Interviewer: The target is a bacterial CMP/dCMP-type deaminase domain-containing protein.

Target sequence: MSKIGEREPIESVLMKFALLLSTRSTCERLNVGCIITSNDFQRVYSYGYNGNAKGFENKCDSNETGKCGCIHAEANALIKCSIVDAQKVILITQSPCKMCAKMIVNSGASRVYYFSNYRLDEGLQILSRGNILTSKIDL

Starting minibinder: NKVDEFLKKFDEKSDKRIINEGFKGLFRIVAEILIFKKENGIKIKPFYQKIADDLLNILKEIAKDEPEFVELIEEARN

Predicted complex (target, then binder):
Amino acid sequence: MSKIGEREPIESVLMKFALLLSTRSTCERLNVGCIITSNDFQRVYSYGYNGNAKGFENKCDSNETGKCGCIHAEANALIKCSIVDAQKVILITQSPCKMCAKMIVNSGASRVYYFSNYRLDEGLQILSRGNILTSKIDL
Amino acid sequence: NKVDEFLKKFDEKSDKRIINEGFKGLFRIVAEILIFKKENGIKIKPFYQKIADDLLNILKEIAKDEPEFVELIEEARN
């Protein structure tokens, strides 16, 4: 698999999945992918990307900033996650916004991996206050 | 569609492999993204193309003992 004889960390492989998943997004502002797994990465619990509600048009509701109406990747992944009581790992292609970070705190996540930074770091600060470990993945 | 047929055959022949529905969903999405863009002449940015190639190589290793799945994976790459 690796060209140089090194095994790629599983969290990096999963981030690559999340990055391709994000290309499914039709949101004009931002394309984000999210994957939720068990702590040991042996189970993929759910995944999501940002987009409009199921059955709605595959585009933003409005061109105005803040009025797109698309559901965030983290929210879509969490809604589909059937594992409520178990700890989980969340991999997101962009660090979460404030609201999504609070949802992640309430979800029982133990760790969040992210690829790129959201311009404001409020979400990462909220994860830290919620005792959730965060790690940036460089690819 | 071809992706659904692929995953169904994979399940039927891989009774000893513990691949949950979540991983199958991720594999389906990767294949669907690549096939859709190929069929519509949509070019993937080089960054995402490299990622796609890496993931297809991982899928190929998982399915290495299943020649028909290896063929489907290589079809998706092109």
């Amino acid at each position: 698999m690796s060209k140089i004889g090194e095994r790629e960390p599983i969290e990096s492989v999963l981030m690559k999945f999340a990055l391709l998943l994000s290309t499914r997004s039709t949101c004009e502002r931002l394309n984000v992918g999210c994957i939720i797994t068990s702590n040991d990465f042996q189970r993929v619990y759910s995944y999501g990307y940002n987009g409009n509600a199921k059955g709605f048009e595959n585009k933003c509701d409005s061109n105005e900033t803040g009025k797109c109406g698309c559901i965030h990747a983290e929210a879509n992944a969490l809604i589909k996650c059937s594992i409520v009581d178990a700890q989980k790992v969340i991999l997101i292609t962009q660090s979460p916004c404030k609201m999504c970070a609070k949802m992640i705190v309430n979800s029982g996540a133990s760790r969040v991996y992210y690829f790129s930074n959201y311009r404001l770091d409020e979400g990462l600060q909220i994860l830290s206050r919620g005792n959730i470990l965060t790690s940036k993945i460089d690819l | 569609n071809k992706v659904d047929e692929f995953l169904k055959k994979f399940d039927e022949k891989s009774d000893k492999r513990i691949i949950n529905e979540g991983f199958k969903g991720l594999f389906r999405i990767v294949a669907e993204i690549l096939i859709f863009k190929k069929e519509n002449g949509i070019k993937i940015k080089p960054f995402y193309q490299k990622i796609a190639d890496d993931l297809l190589n991982i899928l190929k290793e998982i399915a290495k003992d299943e020649p028909e799945f290896v063929e489907l994976i290589e079809e998706a790459r092109n």

Designer: Every structure and outcome here is computed, with no experimental measurement behind it.

Interviewer: Binder F23, in helix 2, rests against target L14 and V44. Is binding lost with F to L at position 23?

Designer: No, predicted binding is about the same. Leucine meets target F17 instead, apparently trading one hydrophobic contact for another. The starting sequence remains the working design.

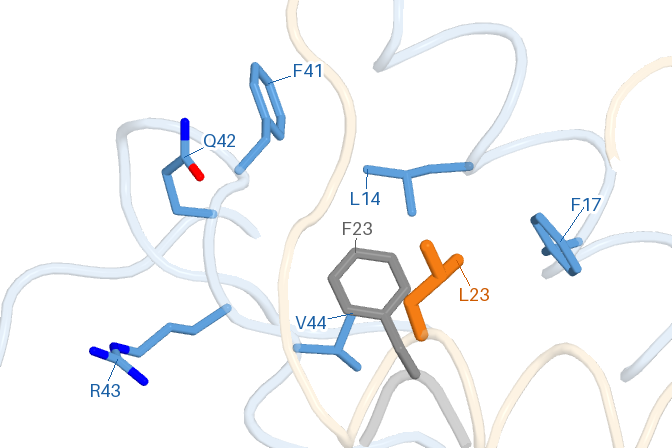
F to L at position 23 near target L14, F17 and V44, with the old side chain gray, the new orange and target residues blue. Each close-up shows one of several predicted models, with close polar atoms joined by dashes; the description keeps to bonds found in a majority of the models.

Interviewer: Binder L55, in helix 3, touches target K16, F17 and L20. Explain briefly how L to W at position 55 changes binding.

Designer: It erodes predicted binding severely, leaving no reliable bound arrangement. The large indole probably doesn't fit. L55 stays.

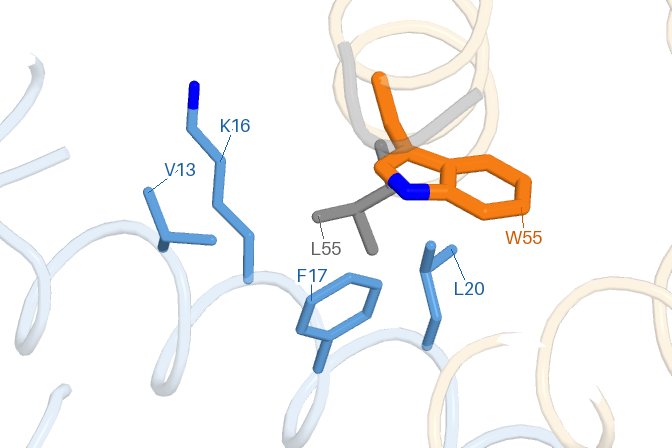
L to W at position 55, with target K16, F17 and L20.

Interviewer: Take F to H at position 23, L to F at 55, and I to L at 58, where isoleucine touches target V13. Would binding get stronger?

Designer: No, it's predicted to weaken greatly, with no dependable placement. Another ring at 55 may crowd the interface, but any of the three could be responsible. None is kept.

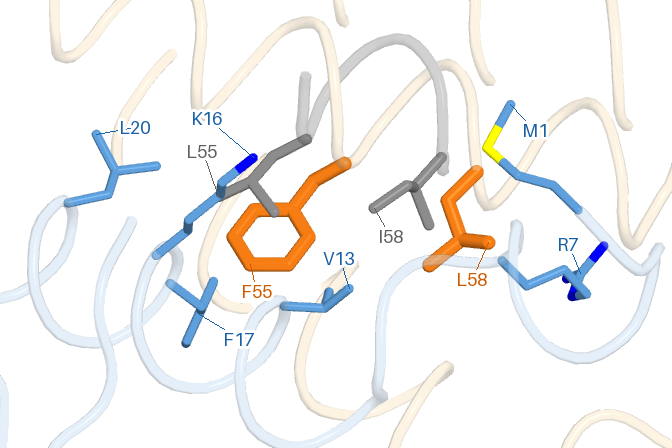
L to F at 55 and I to L at 58, with target V13, K16 and F17.

Interviewer: Is binding lost with L to E at position 55, the leucine beside target K16, F17 and L20?

Designer: Yes, predicted binding falls sharply. Glutamate still touches K16 and F17, but loses L20 and lies near target E8. Like charges and a carboxylate against hydrophobic surface are the likely costs, so leucine stays.

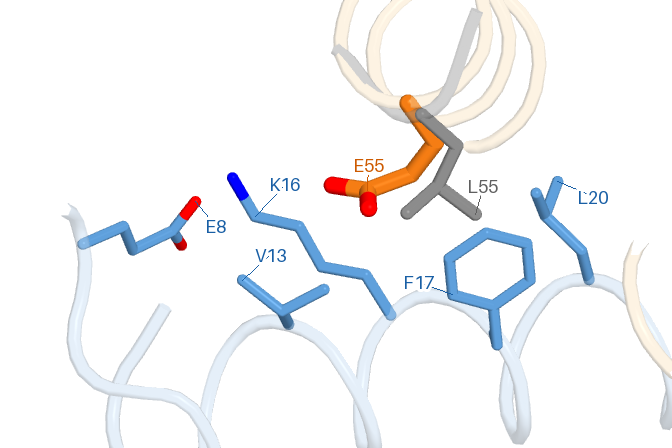
L to E at position 55, with target E8, K16 and F17.

Interviewer: Binder G22, in a loop, grazes target V44 and Y47. In helix 3, I51 touches target K16 and L20, and A52 touches L20. What do G to R at position 22, I to F at 51 and A to V at 52 do?

Designer: They erode predicted binding badly and are dropped. R22 makes a backbone hydrogen bond with target Q42, F51 swaps L20 for L19, and V52 keeps L20. The binder shifts, its F27 leaving target F17 and its V30 leaving L20. Added bulk may displace it, though no substitution is isolated.

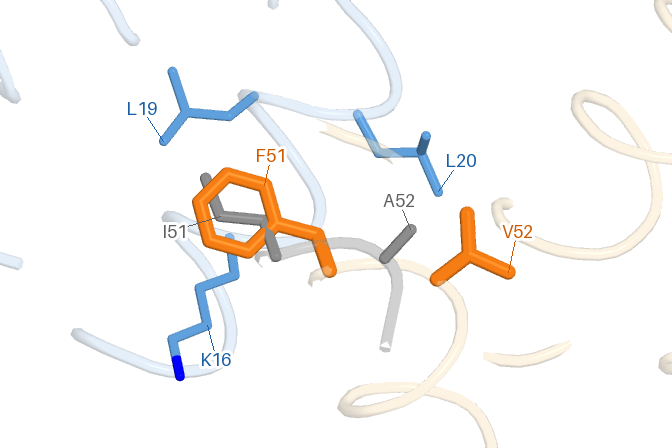
I to F at 51 and A to V at 52, with target K16, L19 and L20.

Interviewer: If the binder carried just I to E at position 51, against target K16 and L20, would binding strengthen?

Designer: No, it's expected to be far weaker, and the model finds no convincing complex. Any attraction to K16 probably can't repay putting charge against L20. I51 stays.

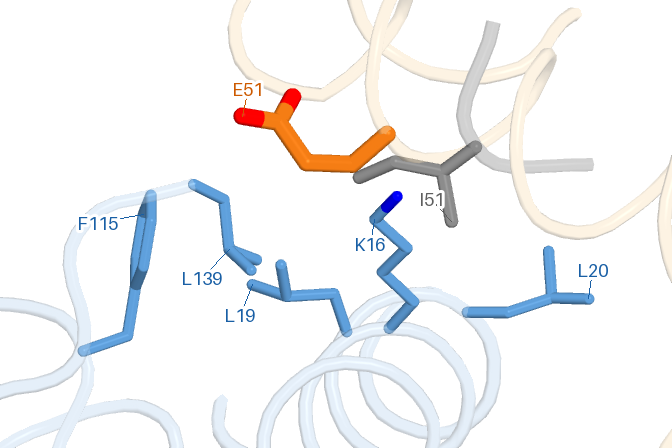
I to E at position 51, with target K16, L19 and L20.

Interviewer: Binder I29, in helix 2, lies against target L21 and Y47. Is binding lost with I to E at position 29?

Designer: No, it's preserved in the prediction. Glutamate keeps both contacts and forms a salt bridge with target R24, while binder I58 loses target V13. The partner probably helps accommodate the charge, but without a gain the working design is unchanged.

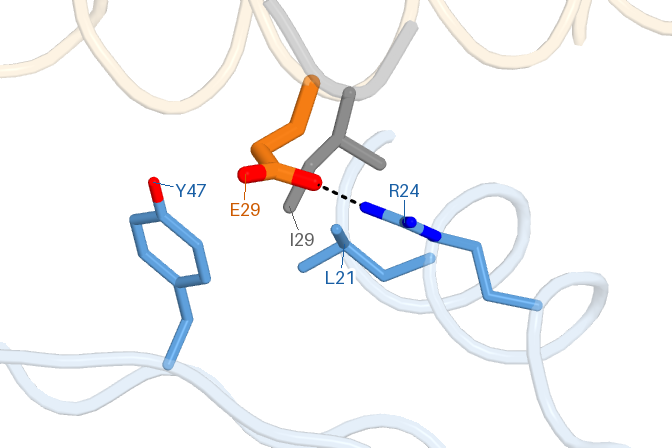
I to E at position 29, with target L21, R24 and Y47.

Interviewer: Binder Y48 covers target L19 and T23, while A52 and L55 both touch target L20. How do Y to W at position 48, A to V at 52 and L to R at 55 change binding?

Designer: Predicted binding drops steeply, with no trustworthy docking. All three enlarge helix 3's contact face and one adds charge, so crowding is plausible, though the blame can't be divided. They're discarded.

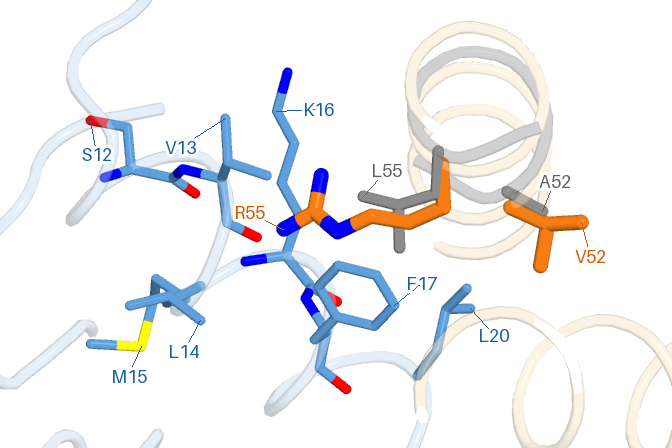
L to R at 55 and A to V at 52, laid onto the earlier pose, with target K16, F17 and L20.

Interviewer: Binder N20, in helix 1, hydrogen-bonds to the backbone of target V44. Would N to Y at position 20 strengthen binding?

Designer: No, predicted binding stays about level. Tyrosine finds no lasting contact and binder I58 loses target V13, while binder K37 gains a hydrogen bond to target T23's backbone. The original bond seems dispensable, but the substitution isn't adopted.

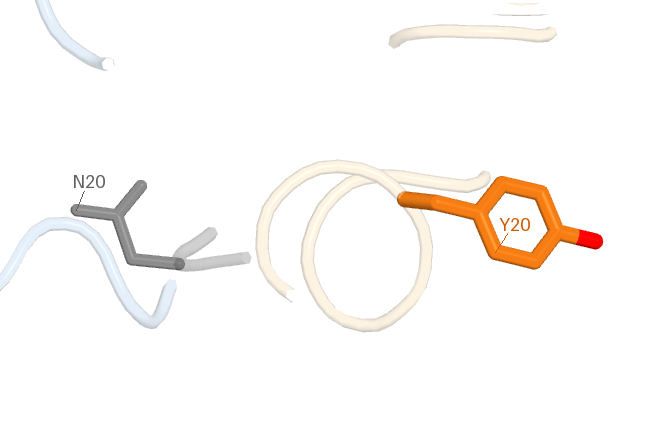
N to Y at position 20, with the old binder laid onto the new pose.

Interviewer: Binder G22 skims target V44 and Y47, and L55 meets K16, F17 and L20. Is binding lost with G to V at position 22 and L to V at 55?

Designer: No, modelled binding holds, although the binder shifts. V22 touches target M1, I4 and Q42, bonding to Q42's backbone. V55 keeps K16 and F17, suggesting a smaller aliphatic group can serve, perhaps with help from V22. Neither is carried forward.

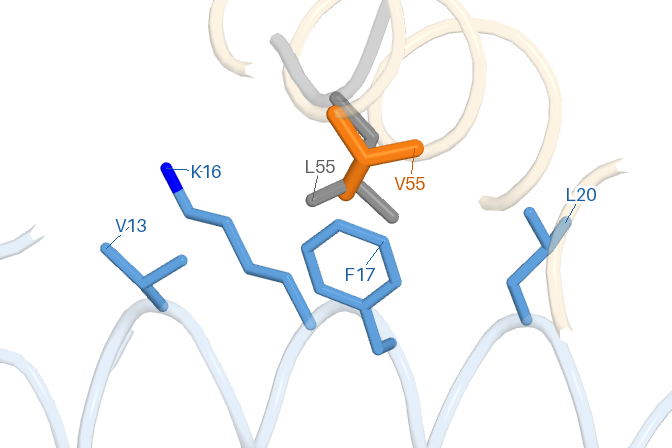
L to V at position 55, with target K16, F17 and L20.

Interviewer: Binder Y48 sits on target L19 and T23, and D54 forms a salt bridge with target K16. What do Y to E at position 48 and D to I at 54 do?

Designer: They greatly erode predicted binding, and no credible complex emerges. Losing the aromatic cover, the salt bridge or both could explain it. Both original residues stay.

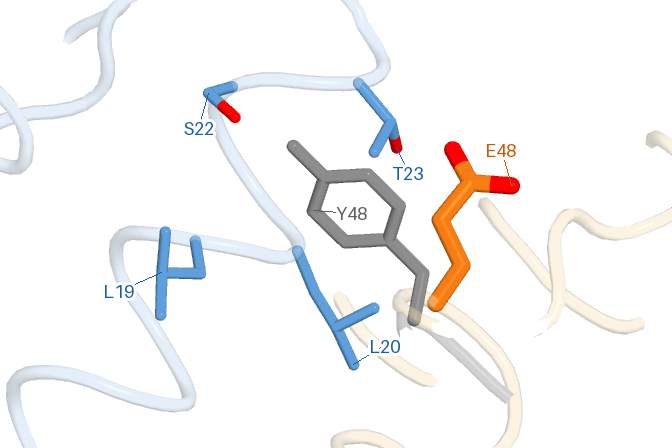
Y to E at position 48, laid onto the earlier pose, with target L19 and T23.

Interviewer: Binder G25 hardly reaches target Y47, F23 touches L14 and V44, and L55 touches K16, F17 and L20. Would F to Y at position 23, G to M at 25 and L to V at 55 strengthen binding?

Designer: No, it's predicted to stay much the same. Y23 moves to target I10, M25 lies against V44 and Y47, and V55 keeps leucine's partners. Binder L59 also reaches target F17. The hydrophobic contacts seem rearranged without net benefit, so the working design stands.

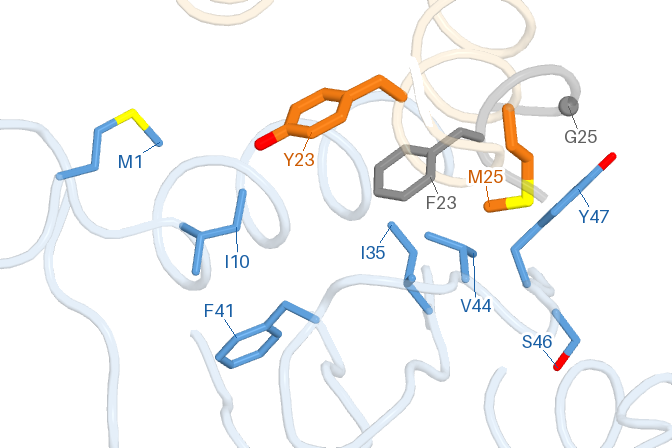
F to Y at 23 and G to M at 25, with target I10, V44 and Y47.

Interviewer: Binder F23 touches target L14 and V44, and I58 touches V13. Is binding lost with F to I at position 23 and I to E at 58?

Designer: No, predicted binding improves, and this becomes the working design. I23 meets target L14 and F17, and E58 lies against target E8. The binder shifts, losing its D54 salt bridge and L55's contact with target L20. These contacts don't readily explain the gain, and neither substitution can claim it alone.

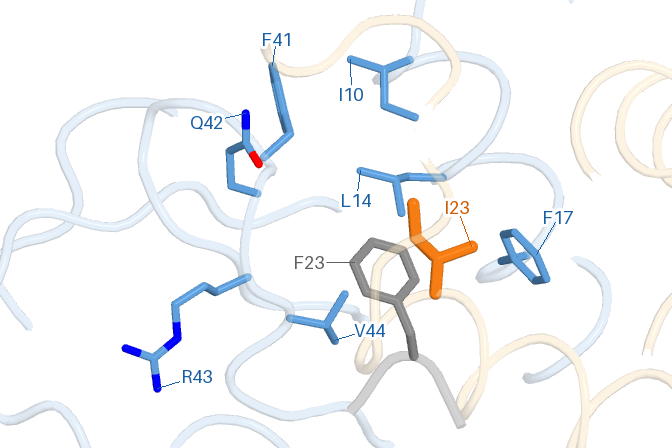
F to I at position 23, with target L14, F17 and V44.

Interviewer: In helix 2, binder F27 touches target F17 and K37 brushes T23, while E58 adjoins target E8. How do F to Y at position 27, K to D at 37 and E to D at 58 change binding?

Designer: They weaken predicted binding and aren't kept. Y27 retains F17 and D37 pairs with target R24, but D58 sits near E8's like charge. The binder moves, its I23 losing F17 and its I29 losing target L21 and Y47. Repulsion and lost packing may outweigh the new salt bridge.

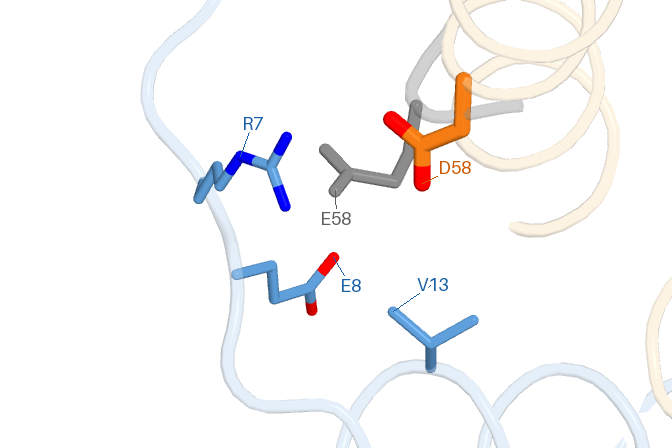
E to D at position 58, with target R7, E8 and V13.

Interviewer: Binder L26, in helix 2, nestles among target F17, I35 and V44, and binder F47 touches target L19 and F115. Would L to Y at position 26 and F to Y at 47 strengthen binding?

Designer: No, it's predicted to be much weaker. Y26 hydrogen-bonds to target F41's backbone and gains L14 but loses I35, and the tyrosine at 47 scarcely reaches its partners. The binder shifts, taking its I23 and F27 off F17. Either tyrosine may fit poorly, and both are dropped.

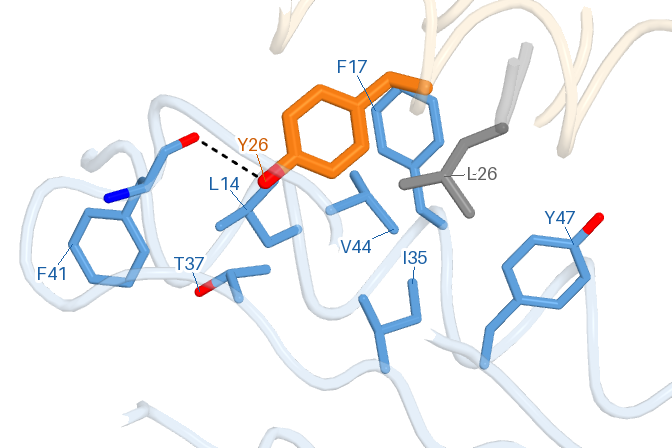
L to Y at position 26, with target F17, I35, F41 and V44.

Interviewer: Is binding lost with L to A at position 26 alone, in that pocket of target F17, I35 and V44?

Designer: Yes, predicted binding declines heavily. Alanine reaches only F17, and binder I23 and F27 again slip off it. Leucine probably seats helix 2 by filling the pocket, so it stays.

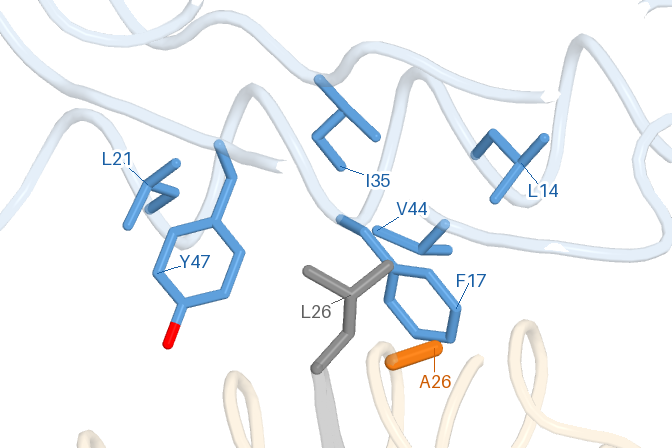
L to A at position 26, with target F17, I35 and V44.

Interviewer: Binder A63, in helix 3, has no consistent target contact. What does A to Y at position 63 do?

Designer: It boosts predicted binding and joins the working design. Tyrosine has no consistent contact here either, so the contacts don't explain the gain.

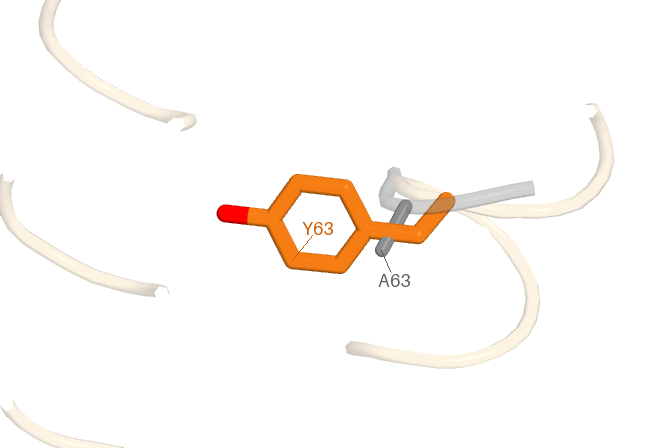
A to Y at position 63, with no target residue close enough to draw.

Interviewer: Binder F27 touches target F17, K37 grazes T23, and L55 meets K16 and F17. Would F to K at position 27, K to H at 37 and L to I at 55 strengthen binding?

Designer: No, predicted binding falls a long way, so none is kept. H37 hydrogen-bonds to T23 and I55 adds target L20, but K27 makes no lasting contact, and the binder shifts, pulling its I23 off F17. Charge beside that ring is a plausible cause, though it isn't isolated.

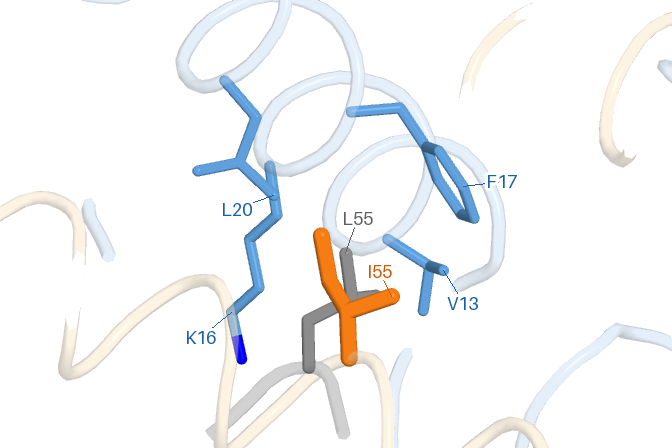
L to I at position 55, with target K16, F17 and L20.

Interviewer: Binder I23 now touches target I10 and F17, F27 touches F17, and K37 grazes T23. Is binding lost with I to P at position 23, F to A at 27 and K to Y at 37?

Designer: No, predicted binding rises, and all three are kept. P23 tucks against target S2, I4, Q42 and V44, and A27 still touches F17. Y37 lies on T23, hydrogen-bonding to its side chain and backbone. Binder helix 1 also gains contacts, D11 with target R24, S14 with Y47 and D15 with K80, while I29 loses Y47 and I33 loses L21. Smaller residues may let the binder settle differently, but the credit is shared.

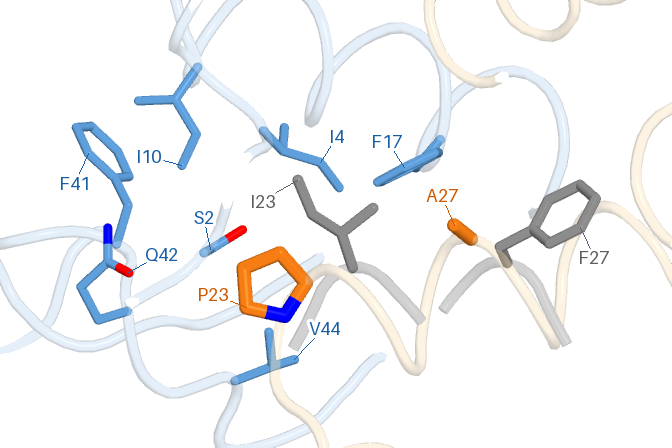
I to P at 23 and F to A at 27, with target I4, F17, Q42 and V44.

Interviewer: Which design is best overall, and what does this target want?

Designer: That one, with predicted binding far better than the start's and a confidently modelled interface. It carries P23, A27, Y37, E58 and Y63.

Final sequence: NKVDEFLKKFDEKSDKRIINEGPKGLARIVAEILIFYKENGIKIKPFYQKIADDLLNELKEIYKDEPEFVELIEEARN

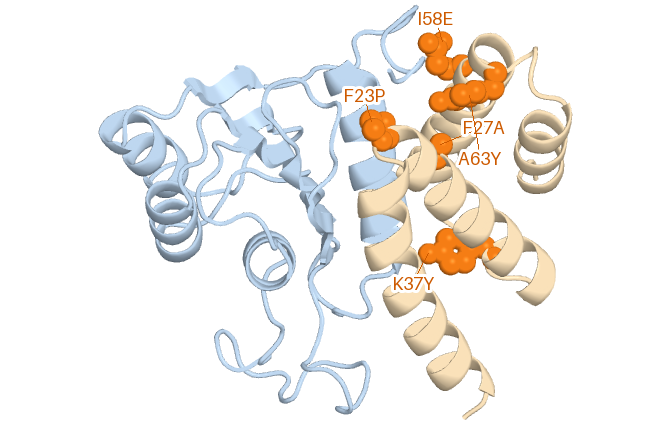
The final complex, target pale blue and binder pale orange, with side chains changed from the start as orange spheres.

Designer: The predictions favor a hydrophobic center with medium aliphatic side chains: binder L26 among target F17, I35 and V44, and I51 and L55 along target K16, F17, L19 and L20. Binder V30 adds packing, and aromatic F47 and Y48 cover L19. Positions 23 and 27 can be small, at least alongside Y37 bonding to target T23.

Around that center, the favored design pairs binder acids with target bases: D11 with R24, D15 with K80, E58 with R7 and E66 with K3. Binder Y63 ends up against target K3 and I4.

The predictions argue against alanine at 26, glutamate at 51 or 55, and tryptophan at 55. Less certainly, they discourage lysine at 27 and extra bulk along helix 3's contact face. A new hydrogen bond or salt bridge isn't expected to rescue binding when the central packing suffers.